Biochemist: The site on this HTH domain-containing protein from Sulfolobaceae is largely hydrophobic helix surface, edged with charges. How does a small helical binder cover the greasy parts while accommodating the polar ones?

The target is: MEKMEIPKELKPLTFIYDLNERELEIFLYLAKTKEQLNADELSEKLNISRSCIMGYIKKLENKGLILKKRDVRTIRRGKPQYLYYVDNTKVREKIVNDIIELAVEVRKSFINYLNDLTATAWPIKKSSENGTLPRSTRSNIEIEQSNEA

The starting minibinder is: QDDDDDDSLVEALERLMEEFAEAQKKGYAVLEKPLRNAPDDEEMREKAEEIAKDIDKKFEAFQAFFPVLVVLDEILDD

Structural biologist: It begins by laying two helices across them. Every structure and outcome here is a prediction, with nothing measured experimentally. Each step mutates the binder and is compared with the best design so far.

Biochemist: What do Phe20→Ala and Gln24→Pro do in the first helix?

Structural biologist: Computed binding goes down, and no reliable pose emerges. Phe20 originally covers the target's Val106, Arg107 and Phe110, while Gln24 only grazes Phe110. Removing a ring or interrupting the helix with proline could each be responsible.

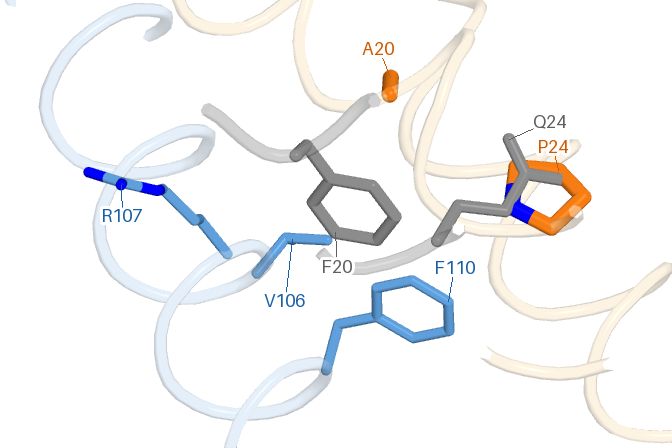
Phe20→Ala and Gln24→Pro near the target's Val106, Arg107 and Phe110, with old side chains gray, new ones orange and target residues blue. These views use one predicted model apiece and draw its polar contacts as dashes; the discussion ignores those that don't recur across predictions.

Biochemist: And Ala12→Arg, in the same helix?

Structural biologist: Computed binding barely moves. Arginine reaches the target's Ile100, which alanine does not, but the binder's Leu9 loses it, perhaps an even trade. Alanine stays.

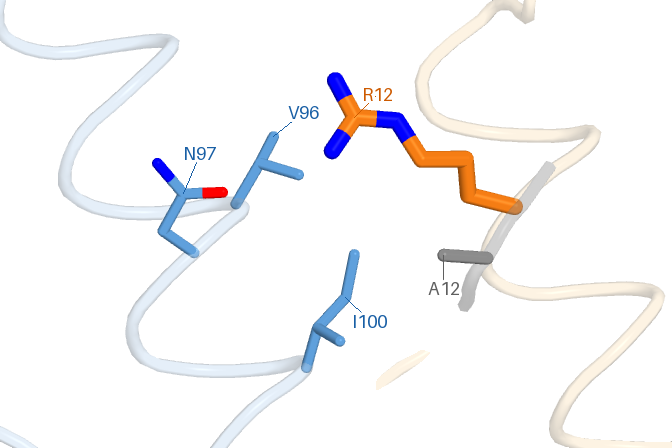
Ala12→Arg beside the target's Val96, Asn97 and Ile100.

Biochemist: What about Val30→Thr with Ile55→Trp, one in each helix?

Structural biologist: The calculation disfavors them and cannot place the binder confidently. Val30 normally meets the target's Thr118, and Ile55 its Phe110 and Leu114. Tryptophan may be too bulky, though threonine's added polarity could also matter.

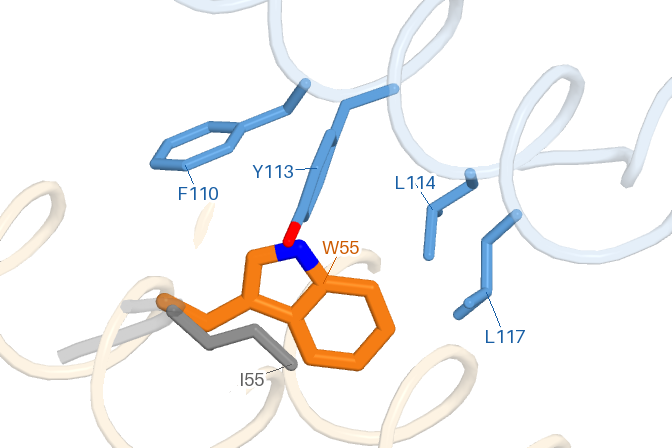
Ile55→Trp among the target's Phe110, Tyr113, Leu114 and Leu117.

Biochemist: How do Asp2→Asn and Leu72→Ile fare?

Structural biologist: Computed binding goes up, and both are kept. Position 2, in a loop, has no lasting contact either way. Ile72, in the second helix, retains leucine's contact with the target's Ile95 and adds Leu10. Its branching may fit better, although the mutations are not tested separately.

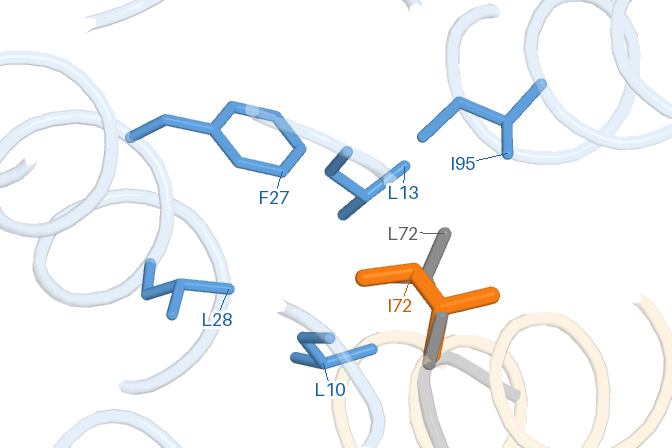
Leu72→Ile among the target's Leu10, Leu13, Phe27 and Ile95.

Biochemist: Suppose the second helix takes Asp54→Arg and Lys58→Arg?

Structural biologist: The calculation is indifferent, so neither is retained. Arg54 rests against the target's Tyr113 in place of aspartate's hydrogen bond, and Arg58 covers Phe110 and Tyr113 just as lysine does.

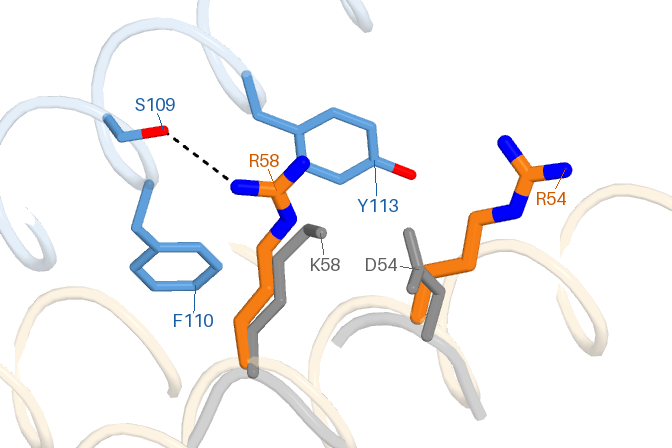
Asp54→Arg and Lys58→Arg by the target's Ser109, Phe110 and Tyr113.

Biochemist: And Pro34→Arg with Lys58→Tyr?

Structural biologist: This pair is favored and joins the best design so far. Arg34 keeps proline's contact with the target's Trp122 and hydrogen-bonds to the backbone of Leu117, Thr118 and Thr120. Tyr58 still lies against the target's Phe110 and Tyr113, adding a hydrogen bond to Ser109. Both plausibly help by combining packing with polar anchoring, but the pose also shifts.

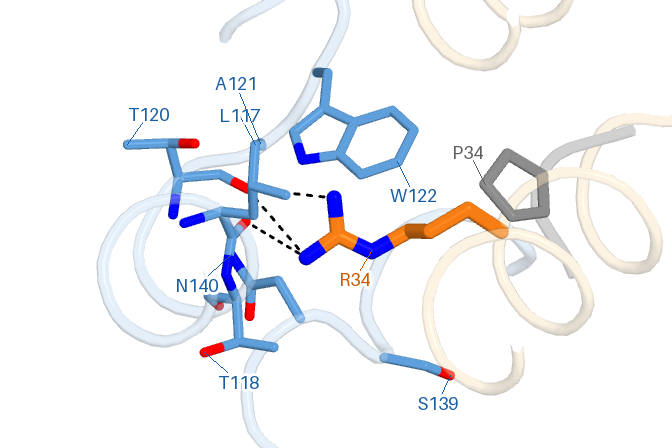
Pro34→Arg near the target's Leu117, Thr118, Thr120 and Trp122.

Biochemist: What follows from Ile55→Leu and Leu76→Met, both in the second helix?

Structural biologist: Computed binding goes down. Met76 keeps leucine's contacts with the target's Asn88, Val91 and Arg92 and adds Ala31. However, Leu55 holds only the target's Phe110, letting go of Leu114, which may outweigh that gain.

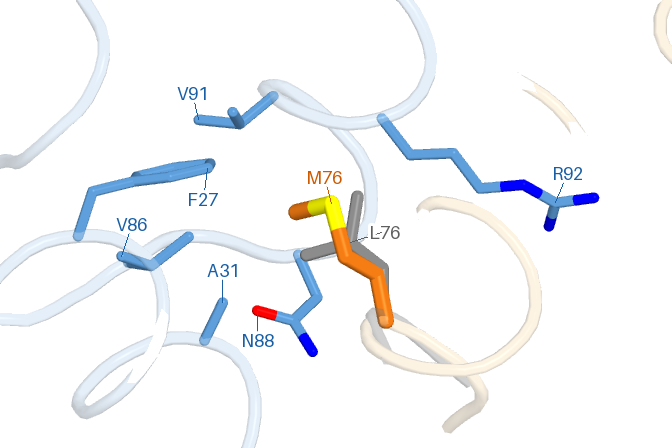
Leu76→Met by the target's Ala31, Asn88, Val91 and Arg92.

Biochemist: How about Glu19→Lys with Val68→Ala?

Structural biologist: The calculation disfavors them, and the pose moves. Lys19 still touches the target's Arg107, but now brings like charges together. Val68 spans the target's Pro12, Leu13 and Ile99, whereas alanine reaches only Pro12. Either repulsion or lost packing could explain it.

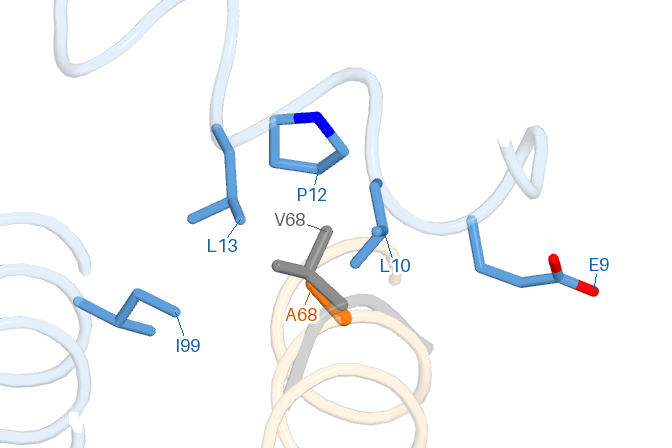
Val68→Ala facing the target's Pro12, Leu13 and Ile99.

Biochemist: What does Ile51→Gln do alone, in the second helix?

Structural biologist: It raises computed binding and is carried forward. Glutamine keeps the target's Leu117 and Trp122 but gives up Tyr113, while the binder's Leu31 gains Leu117. A flexible, polar side chain may suit this spot, though the contacts do not clearly explain the gain.

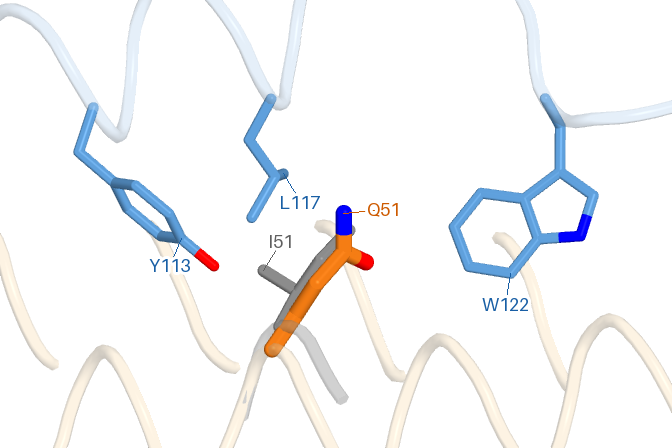
Ile51→Gln beside the target's Tyr113, Leu117 and Trp122.

Biochemist: And Val30→Glu?

Structural biologist: Computed binding is essentially unchanged, so valine remains. Valine by now touches the target's Leu117, and glutamate adds Thr118 without evident benefit. This position apparently tolerates charge.

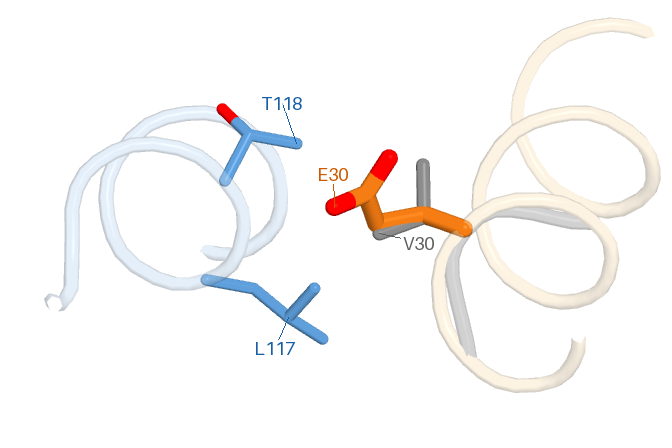
Val30→Glu near the target's Leu117 and Thr118, with the old binder overlaid on the new pose.

Biochemist: What happens with Glu43→Asp and Ile55→Leu?

Structural biologist: Down goes computed binding. Neither acid at 43 steadily touches the target. Leu55 swaps the target's Leu114 for Tyr113, and the binder's Arg34, Met44 and Lys47 all lose the target's Trp122. Both leucine designs forfeit Leu114, suggesting that isoleucine's shape matters, although each carries another mutation.

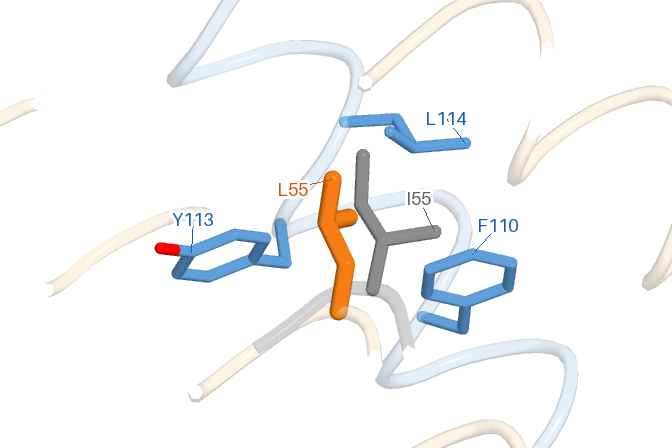
Ile55→Leu by the target's Phe110, Tyr113 and Leu114.

Biochemist: How is Gln51→Tyr received?

Structural biologist: It is disfavored. Tyrosine keeps the target's Leu117 and Trp122 and regains Tyr113, so extra contact is no guarantee of improvement. Like isoleucine, it may be less adaptable here than glutamine.

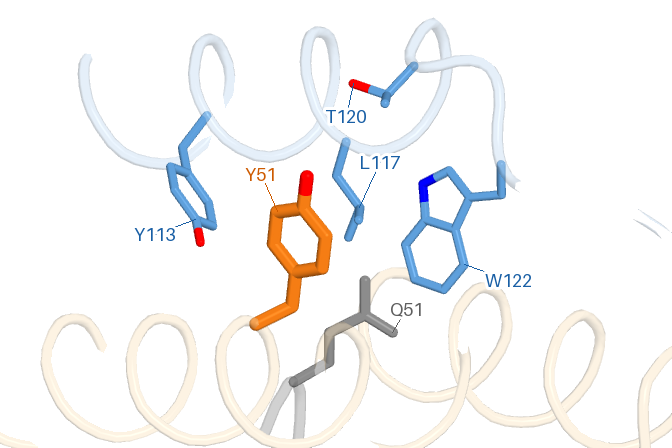
Gln51→Tyr among the target's Tyr113, Leu117 and Trp122.

Biochemist: And Val68→Asn, in the second helix?

Structural biologist: Computed binding falls sharply. Like alanine, asparagine keeps the target's Pro12 but loses Leu13 and Ile99. The pose shifts, and the binder's Tyr58 loses its hydrogen bond to the target's Ser109. This mutation stands alone, so it is good evidence that the patch prefers a hydrophobic side chain that fills it.

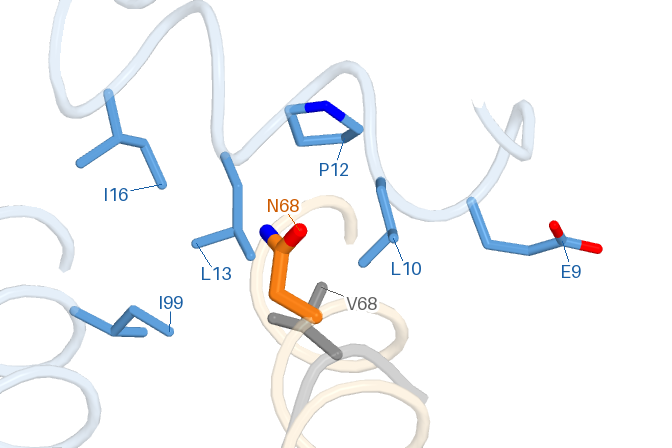
Val68→Asn facing the target's Pro12, Leu13 and Ile99.

Biochemist: What of Met44→Lys with Asp73→Leu?

Structural biologist: The calculation has no real preference, and both are dropped. Lys44 touches the target's Trp122 as methionine does. Leu73 exchanges a salt bridge with the target's Arg92 for a backbone hydrogen bond to it and packing against Arg92 and Val96, perhaps a fair exchange.

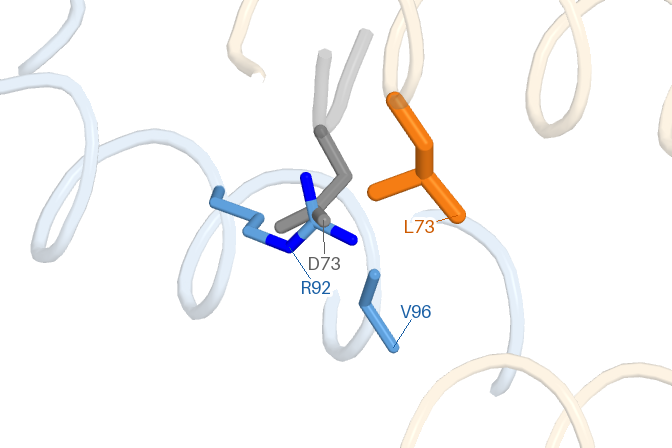
Asp73→Leu beside the target's Arg92 and Val96.

Biochemist: And Asp54→Asn with Phe62→Ile?

Structural biologist: Computed binding holds level, so these are set aside. Asn54 preserves the hydrogen bond to the target's Tyr113, which seemingly needs no charge. Ile62 meets the target's Ala103 as phenylalanine does.

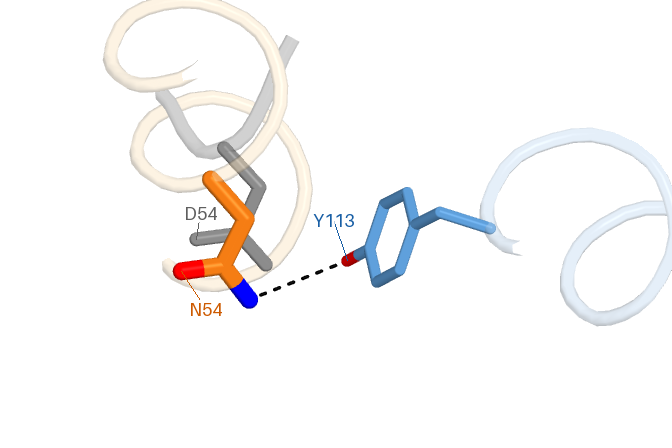
Asp54→Asn next to the target's Tyr113.

Biochemist: How do Gln51→Glu and Asp54→Met compare?

Structural biologist: They leave computed binding about where it is, and are not adopted. Met54 touches the target's Tyr113 without aspartate's hydrogen bond, while Glu51 starts hydrogen-bonding to that tyrosine and retains Leu117 and Trp122. One may compensate for the other.

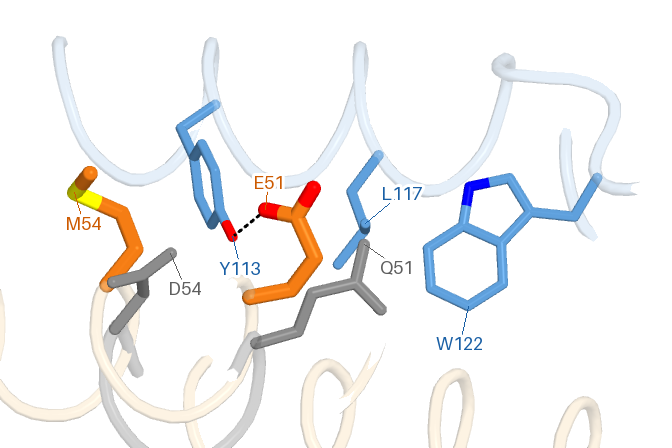
Gln51→Glu and Asp54→Met around the target's Tyr113, Leu117 and Trp122.

Biochemist: What about Asp5→Gln and Phe20→Met in the first helix?

Structural biologist: The calculation favors them, and both stay. Position 5 has no steady partner before or after. Met20 keeps the target's Arg107 and Phe110 but loses Val106. Methionine's flexibility or the removal of a negative charge might help; the contacts alone do not account for it.

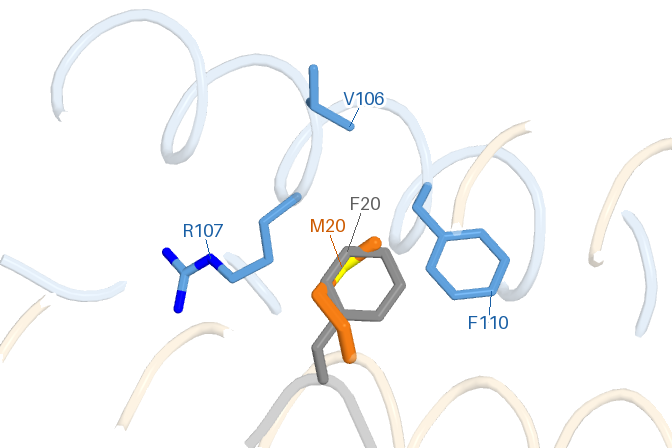
Phe20→Met by the target's Val106, Arg107 and Phe110.

Biochemist: And Leu31→Phe with Tyr58→Trp?

Structural biologist: Computed binding drops steeply. Phe31 touches the target's Leu117 as leucine does, but the binder's Val30 loses that contact. Trp58 adds the target's Val106 yet forfeits the hydrogen bond to Ser109. Since lysine and arginine also lack that bond, crowding by either larger ring may contribute too.

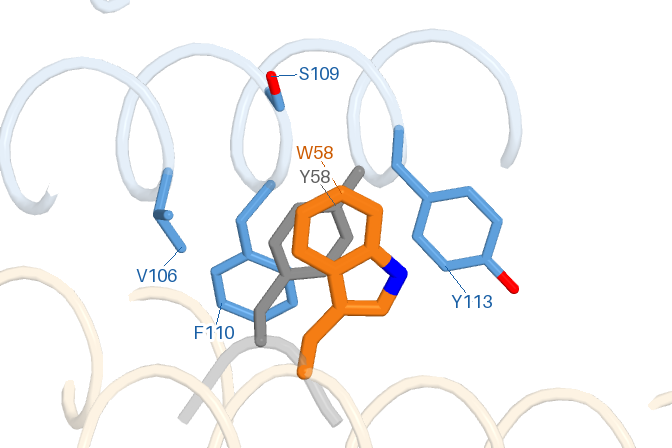
Tyr58→Trp among the target's Val106, Ser109, Phe110 and Tyr113.

Biochemist: Which design comes out best overall?

Structural biologist: The one carrying Asp2→Asn, Asp5→Gln, Phe20→Met, Pro34→Arg, Ile51→Gln, Lys58→Tyr and Leu72→Ile. Its computed binding is far above the start's, and its interface is confidently predicted.

Its sequence is: QNDDQDDSLVEALERLMEEMAEAQKKGYAVLEKRLRNAPDDEEMREKAEEQAKDIDKYFEAFQAFFPVLVVIDEILDD

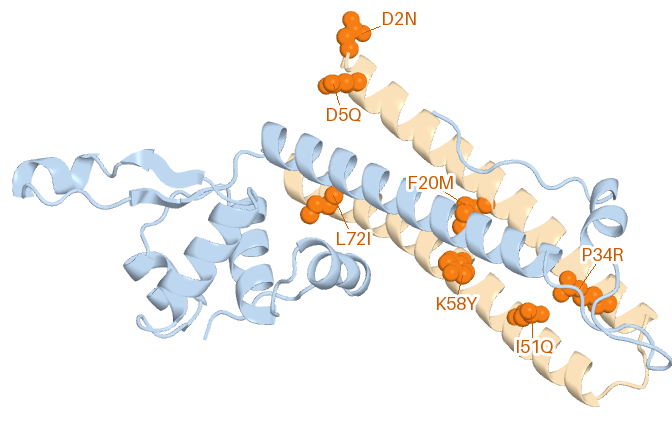
The final complex, with the target pale blue, the binder pale orange and side chains that differ from the start as orange spheres.

Biochemist: So what does this target want from a binder?

Structural biologist: The predictions favor fitted hydrophobic side chains along the second helix: Val68 against the target's Pro12, Leu13 and Ile99, Ile72 against Leu10, Phe27 and Ile95, and Ile55 against Phe110 and Leu114. The binder's Phe65 and Leu69 also pack there, though neither is varied.

Further along, they favor side chains that both pack and hydrogen-bond, with Tyr58 reaching the target's Ser109 and Arg34 its Leu117 backbone. Flexible Gln51 and Met20 also feature, while binder positions 30, 44, 54 and 73 appear tolerant.

The clearest things to avoid are asparagine at 68 and tyrosine at 51. On evidence from paired mutations, the predictions also discourage alanine at 68, leucine or tryptophan at 55, alanine at 20 with proline at 24, and larger rings at 31 and 58 together.